Designing a nanobody against a DUF1657 protein from Caldanaerobius

The target is a DUF1657 domain-containing protein from the bacterium Caldanaerobius, and the sequence used here may be just one domain of it.

Target sequence: MTVKSDLEKAKIAAQSALANYADFGNKTEDQMAKQMFKQMEQDMQRHIDMLNNRLNYLNQKNELNQMQAAQQQQQQQQAKAQIKNNVLKD

The binder is a nanobody of 113 residues, and both chains are numbered sequentially, with no antibody numbering scheme.

Starting design: QVQLVESGGGLVQPGRSLRLSCAASGYTLKDRLVAWYRQAPGKQRELVASIINEANINYADSVKGRFTISRDNGKNTVYLQMNSLKPEDTAVYYCNVAAEDYWGQGTQVTVSS

Predicted structure:
């Protein structure tokens, strides 16, 4: 949860930086600066892709853990129901 | 095979509105910087608007308050709503994905009496 929150904040920051570099590159008349900002846009897009890949992994892991917990609860409920039925026979 | 297909251009009178669409296939637009550019005859291509998300939108000064860029990730499409059109807005409008430098083939917008 803390790691996922940090990754989401990093993604928001990278998206803002990407937008700024694109804007700066479009407005400047300095050809070297334009080339620099274009490279920095590409760098931020790579950062966003890395962050998305990690967030997707964490989401998949959380879904698997929830499925395993639900299976364990279902097995425990079935075991409790069987014990309850045995007590009533007596 | 990536395709960007622009649509919605046409001939309109000054003061009218048009809505352009950029639909992508073979490529997911979500979390990418997508831009609209335009090029009038004899002029350099210029940025009109760009979007990553609702918090990261930029407009050229000449279109601020008249044009609105938006996206629908479910349809993999970016839109340009163009209100209060002027003859100076006449151009071919192109959709672009900045990081991969993908371009559509353009849609003509003509604003004339």
């Amino acid at each position: 949860m803390t790691v996922k929150s940090d990754l989401e904040k990093a993604k928001i920051a990278a998206q803002s930086a990407l937008a700024n570099y694109a804007d700066f590159g479009n407005k400047t008349e300095d050809q070297m600066a334009k080339q620099m900002f274009k490279q920095m846009e590409q760098d931020m897009q790579r950062h966003i892709d890395m962050l998305n890949n990690r967030l997707n992994y964490l989401n998949q892991k959380n879904e698997l853990n929830q499925m395993q917990a639900a299976q364990q609860q279902q097995q425990q409920q079935q075991a409790k129901a069987q014990i309850k039925n045995n007590v009533l026979k007596d | 095979q990536v395709q960007l297909v622009e649509s919605g251009g046409g001939l309109v009178q000054p003061g009218r509105s048009l809505r352009l669409s950029c639909a992508a296939s073979g490529y997911t637009l979500k979390d990418r910087l997508v831009a609209w550019y335009r090029q009038a005859p004899g002029k350099q291509r210029e940025l009109v608007a760009s979007i990553i998300n609702e918090a990261n939108i930029n407009y050229a000064d000449s279109v601020k308050g008249r044009f609105t860029i938006s996206r629908d990730n479910g349809k993999n499409t970016v839109y340009l709503q163009m209100n209060s059109l002027k003859p100076e807005d006449t151009a071919v409008y192109y959709c672009n994905v900045a990081a991969e430098d993908y371009w559509g083939q353009g849609t003509q917008v003509t604003v004339s009496s």

The site is helical and mostly polar. It includes the target's K11 to N26 and K38 to N52, stretches in which charged and amide side chains mix with nonpolar ones such as L18, A19 and I48. The nanobody meets it with all three CDR loops and part of its framework.

Every structure and binding change here is computed by a model, and none is measured. Each variant is compared with the template, meaning the best design so far.

1. The binder's D31, in CDR1, forms a salt bridge with the target's K11, hydrogen bonds with Q15 and N52, and a backbone hydrogen bond with Q45. Is the D31V variant predicted to be a stronger or weaker binder than the template? Much weaker. The model finds no reliable placement for it. Valine's branched, nonpolar side chain cannot hydrogen bond, which probably makes it a poor neighbor for these polar groups.

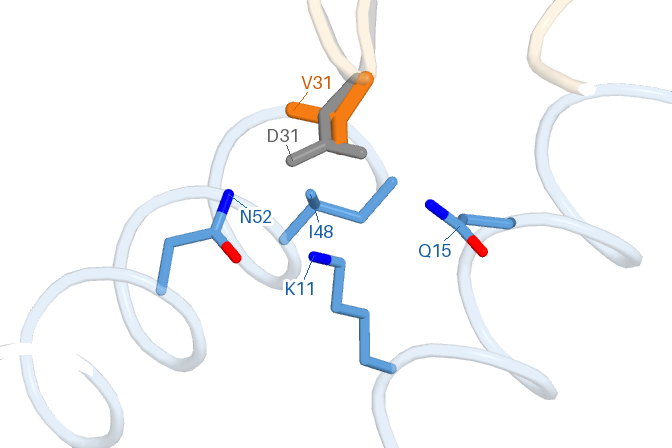
D31V laid onto the template's pose, with the old side chain in gray, the new one in orange and the target's K11, Q15, I48 and N52 in blue. Dashes in these pictures mark polar contacts in a single prediction; the text goes by what most predictions agree on, which may be fewer bonds.

2. In CDR2, N56 rests against the target's A19. How should N56F rank against the template in predicted binding? Above it. F56 lies against the target's Q15 and S16, and the binder's N58 turns its contact with D23 into a hydrogen bond, although D31 and N53 lose theirs to Q15. The broad ring plausibly covers the helix better than a small amide does. N56F joins the template.

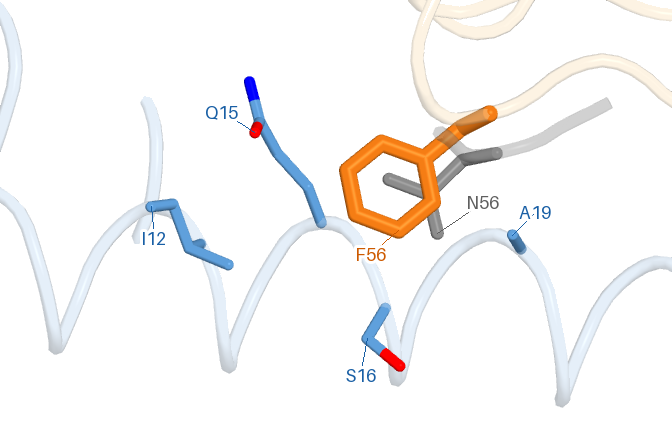
N56F beside the target's I12, Q15, S16 and A19.

3. The binder's D31 still holds the target's K11, Q45 and N52. How does D31Y affect predicted binding? Negatively, and by a lot. No trustworthy complex emerges. Tyrosine has a hydroxyl, but it sits at the far end of a large ring, likely out of position for the bonds that aspartate makes close to the backbone.

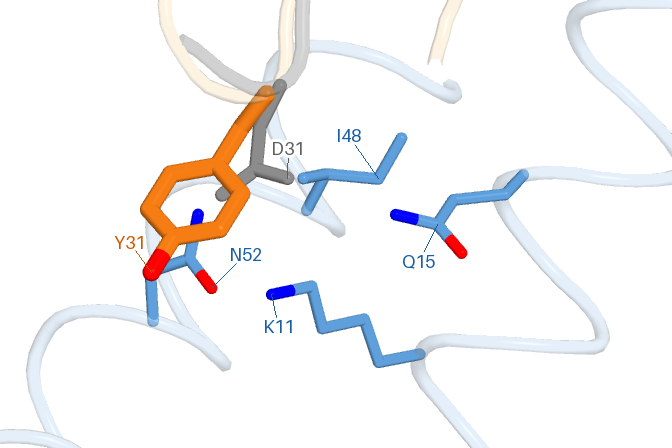
D31Y laid onto the template's pose, among the target's K11, Q15, I48 and N52.

4. Next door in CDR1, R32 leans on the target's Q45 and forms a salt bridge with D49. Does the R32N variant lose predicted affinity? Yes, a great deal, and the model cannot say where it would sit. Asparagine is short and neutral, so it presumably gives up both the charge pairing and the long stem that lies along Q45.

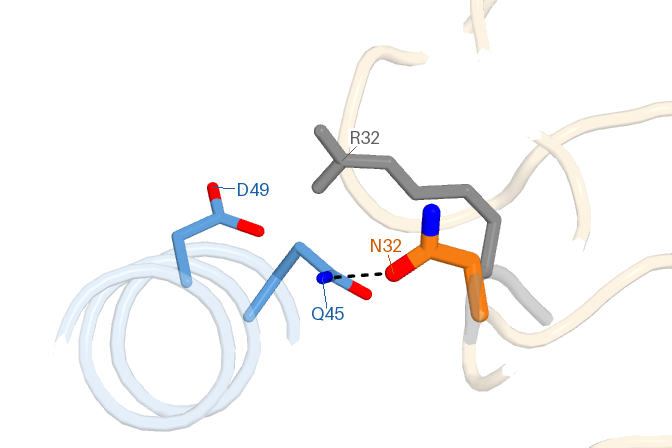
R32N with the target's Q45 and D49.

5. The template's F56 covers the target's Q15 and S16. Is F56L expected to bind more strongly or more weakly? More weakly. Leucine touches both residues and A19 as well, but the binder's D31 loses its backbone bond to Q45, and N58 its bond to D23. Being hydrophobic is apparently not enough here, and the flat ring may seat the binder in a way that preserves those bonds.

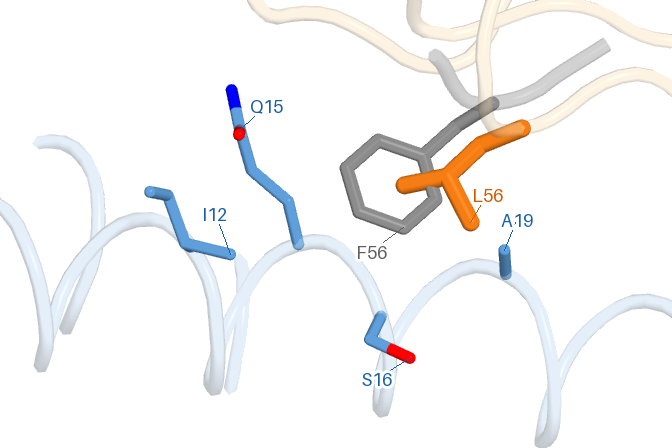
F56L near the target's I12, Q15, S16 and A19.

6. The binder's D31 reaches the target's K11 and N52 with its side chain and Q45 with its backbone. Where should D31G rank in predicted binding? Far below the template, with no dependable binding mode. Glycine cannot be too bulky, so crowding is not the only way to upset this position. It offers no polar side chain and may also loosen the loop.

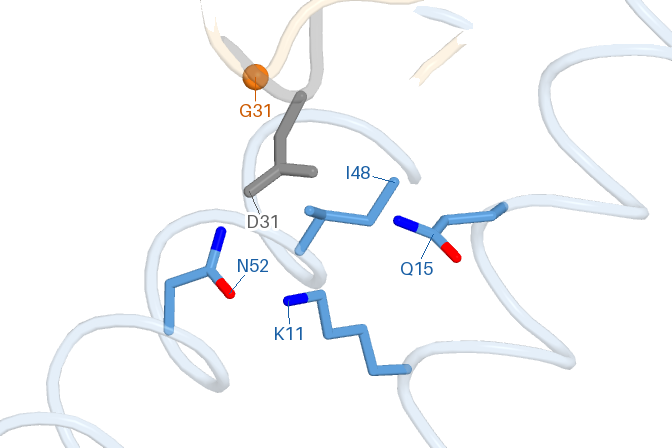
D31G with the target's K11, Q15, I48 and N52.

7. D31W puts the largest side chain in place of that same aspartate, the partner of the target's K11, Q45 and N52. What happens to predicted binding? It suffers badly, and the placement is again uncertain. The indole probably cannot fit where a compact carboxylate does while still meeting N52.

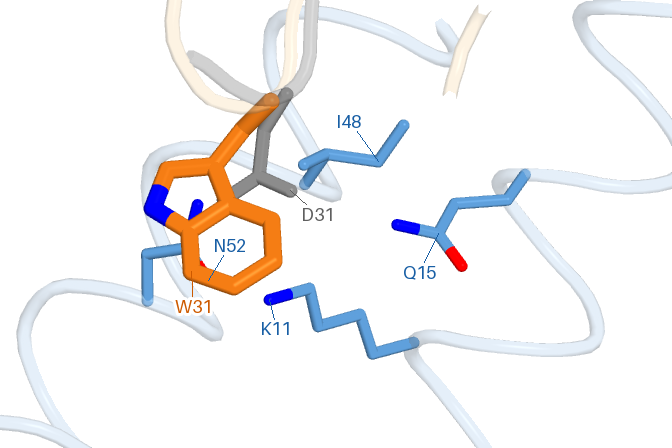
D31W laid onto the template's pose, next to the target's K11, Q15, I48 and N52.

8. D31S swaps the aspartate, with its salt bridge to the target's K11 and bonds to Q45 and N52, for a small hydroxyl side chain. Does the variant lose affinity? No, predicted affinity is roughly preserved. S31 drops the salt bridge but keeps the other bonds. The binder's F56 picks up the target's I12, while Y37 and L47 let go of N26, and I52 of A19. This suggests that a compact side chain bonding to N52 matters more than the charge. With no clear gain, the template keeps D31.

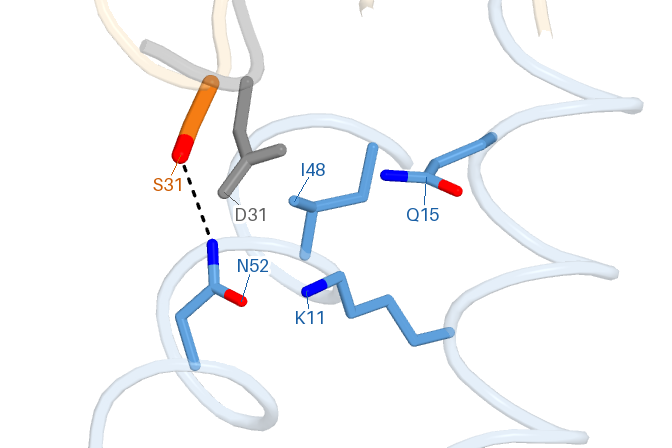
D31S among the target's K11, Q15, I48 and N52.

9. In CDR2, I52 nestles against the target's Q15, L18 and A19. Is I52Y a stronger or weaker binder in the model? Far weaker, and it yields no credible docked structure. This side chain sits close against the helix, where a long, rigid ring likely has too little room.

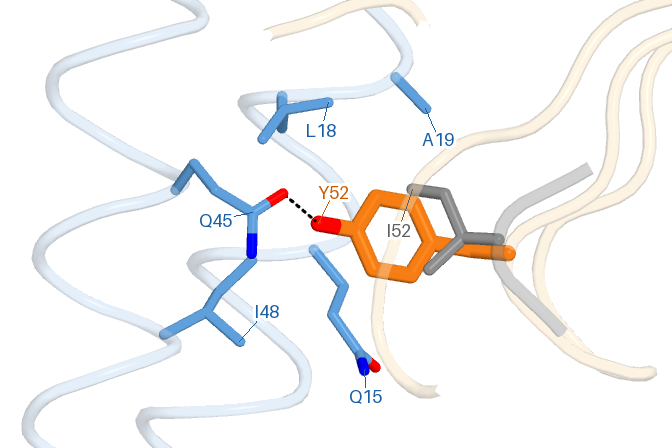
I52Y with the target's Q15, L18, A19, Q45 and I48.

10. A98, in CDR3, hydrogen bonds to the target's K38 through its backbone. How should A98V rank in predicted binding? Below the template. Valine only grazes K38 and E41, and the backbone bond is gone. The binder's I52 also slips off A19, and A99 off Q42. Branching next to the backbone may displace the loop while offering nothing to the charged residues nearby.

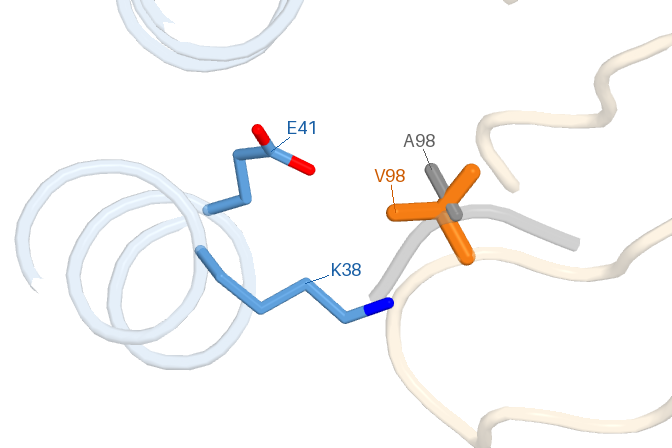
A98V beside the target's K38 and E41.

11. Further along CDR3, E100 just brushes the target's Q45. How is predicted binding affected by E100G? It falls sharply. G100 makes no lasting contact with the target. The binder's D31 regains its bond to Q15, but N58 loses its bond to D23 and A99 leaves Q42. So faint an original contact hardly explains the size of the drop, though glycine may make this short loop too flexible.

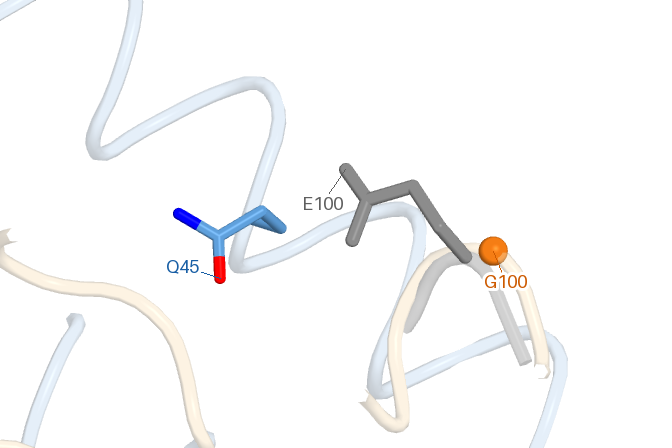
E100G and the target's Q45.

12. The binder's D101, also in CDR3, sits at the edge of contact with the target's K38. Does D101A cost affinity? Yes, the model expects a loss. Alanine has no consistent contact with the target, and the rest of the interface is unchanged. The aspartate may attract the lysine from a distance even without a settled salt bridge.

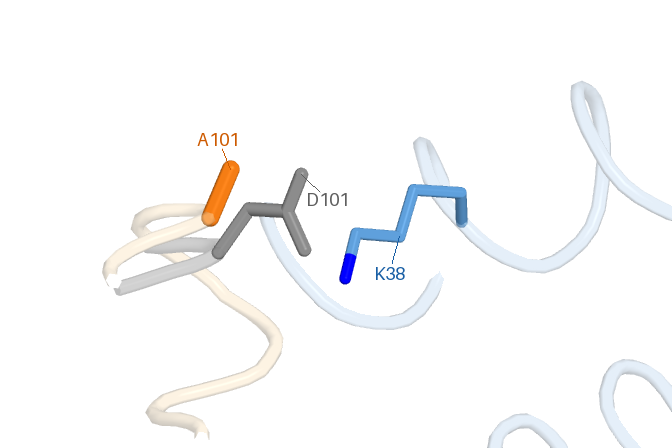
D101A and the target's K38.

13. R32I puts a hydrophobic residue in place of the CDR1 arginine that lies along the target's Q45 and pairs with D49. Is the variant predicted to be stronger or weaker? Much weaker, with no well-defined pose. Neither a neutral amide nor a hydrocarbon replaces this arginine, which points to its reach and positive charge as the useful features.

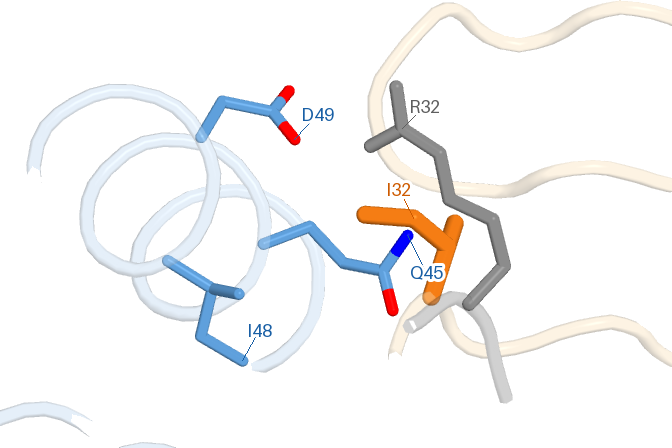
R32I near the target's Q45, I48 and D49.

14. D31N keeps the shape of the aspartate that engages the target's K11, Q45 and N52, but removes its charge. Where should it rank in predicted binding? Below the template. N31 retains only the backbone bond to Q45, and the binder's N58 loses its bond to D23. Serine is also neutral yet holds level, so the missing bond to N52 is a likelier explanation than charge alone.

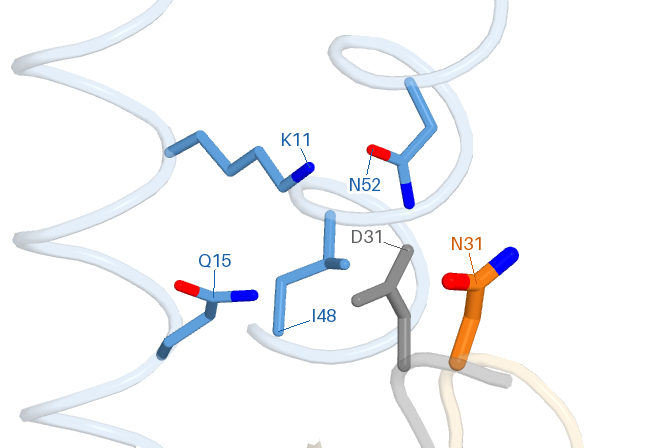
D31N with the target's K11, Q15, I48 and N52.

15. A98R places a long, positive side chain on the CDR3 residue whose backbone bonds to the target's K38. How does predicted binding respond? Positively. R98 keeps that bond, forms a salt bridge with the target's E41 and hydrogen bonds to N26. It also brings its charge close to that of K38, but the new pairings seem to outweigh the repulsion. A98R is carried forward alongside N56F.

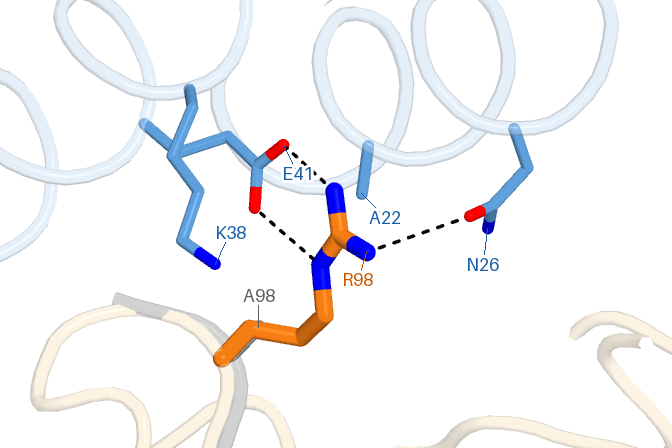
A98R among the target's A22, N26, K38 and E41.

16. The binder's R98 now engages the target's N26, K38 and E41. Does the R98N variant lose predicted affinity? Yes, it does. Asparagine touches E41 and hydrogen bonds to it, but the salt bridge and the bonds to N26 and K38 disappear, as does the bond from the binder's N58 to D23. Polarity alone appears to be a poor substitute for arginine's length and charge.

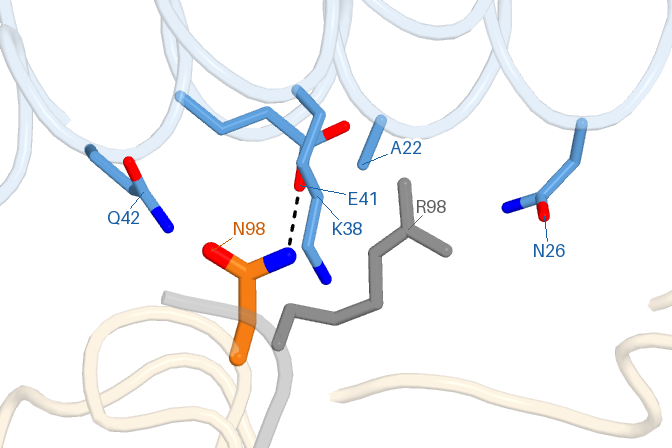
R98N with the target's A22, N26, K38, E41 and Q42.

17. E100R reverses the charge of the CDR3 glutamate that skims the target's Q45. Is it expected to be a stronger or weaker binder than the template? Weaker. R100 finds no stable partner on the target, and no other contacts change. The cause is unclear from the structure, though both replacements tried suggest that glutamate helps the loop's shape or charge balance.

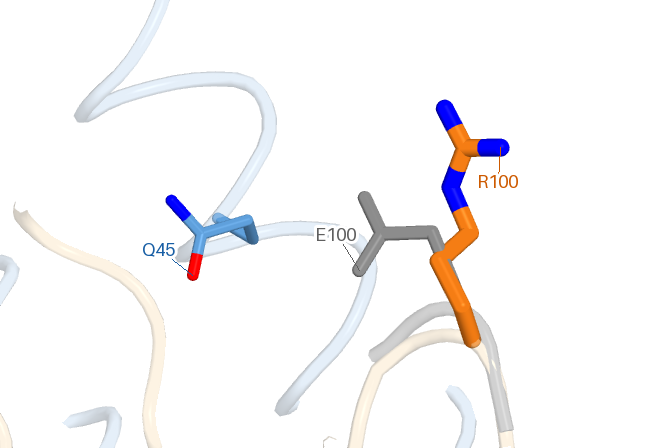
E100R and the target's Q45.

18. I52L moves the branch point of the CDR2 side chain that rests on the target's Q15, L18 and A19. How should it rank in predicted binding? Above the template. L52 keeps contact with Q15 alone, but the binder's D31 now touches the target's I48, and R98 settles against E41. Leucine may let the whole nanobody seat a little better, since its own contacts do not explain the gain. I52L is kept.

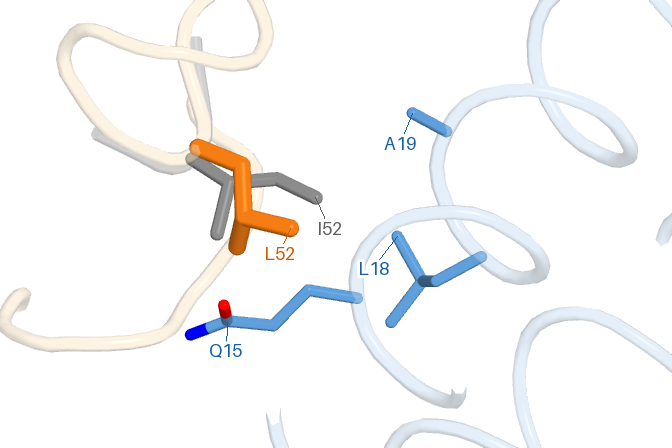
I52L beside the target's Q15, L18 and A19.

The best design overall combines I52L, N56F and A98R. Its predicted binding is far better than that of the starting design, although confidence in the modelled interface is only moderate.

Final design: QVQLVESGGGLVQPGRSLRLSCAASGYTLKDRLVAWYRQAPGKQRELVASILNEAFINYADSVKGRFTISRDNGKNTVYLQMNSLKPEDTAVYYCNVRAEDYWGQGTQVTVSS

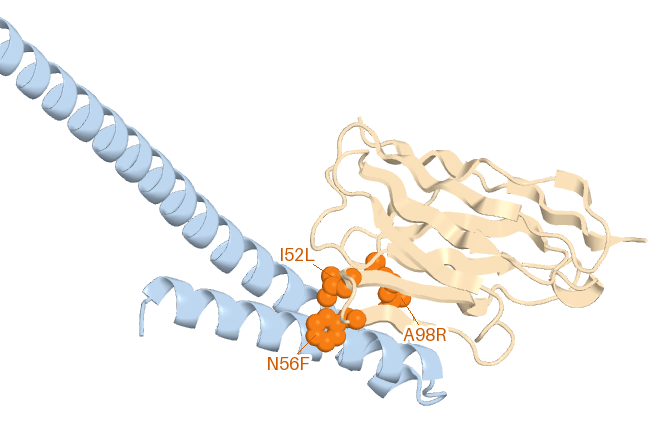
The final complex, with the target in pale blue, the binder in pale orange and the side chains that differ from the start as orange spheres.

What does this target want from a binder? In CDR1, the predictions favor a compact polar residue at position 31 that can hydrogen bond to the target's N52, either aspartate, which also pairs with K11, or serine. They favor arginine at 32, facing the target's Q45 and D49. Valine, glycine, large rings and even asparagine are best avoided at 31, as are asparagine and isoleucine at 32.

In CDR2, the predictions favor nonpolar shapes matched to the helix around the target's Q15. That means phenylalanine over leucine or asparagine at 56, and leucine over isoleucine at 52, where tyrosine should be avoided. The binder's N58 bond to D23 also looks worth protecting, since several variants predicted to be weaker lose it.

In CDR3, they favor arginine at 98, with its side chain paired to the target's E41 and its backbone bonded to K38, over alanine, valine or asparagine. They also favor keeping the binder's acidic E100 and D101: these hardly touch the target, yet every replacement tried lowers predicted binding.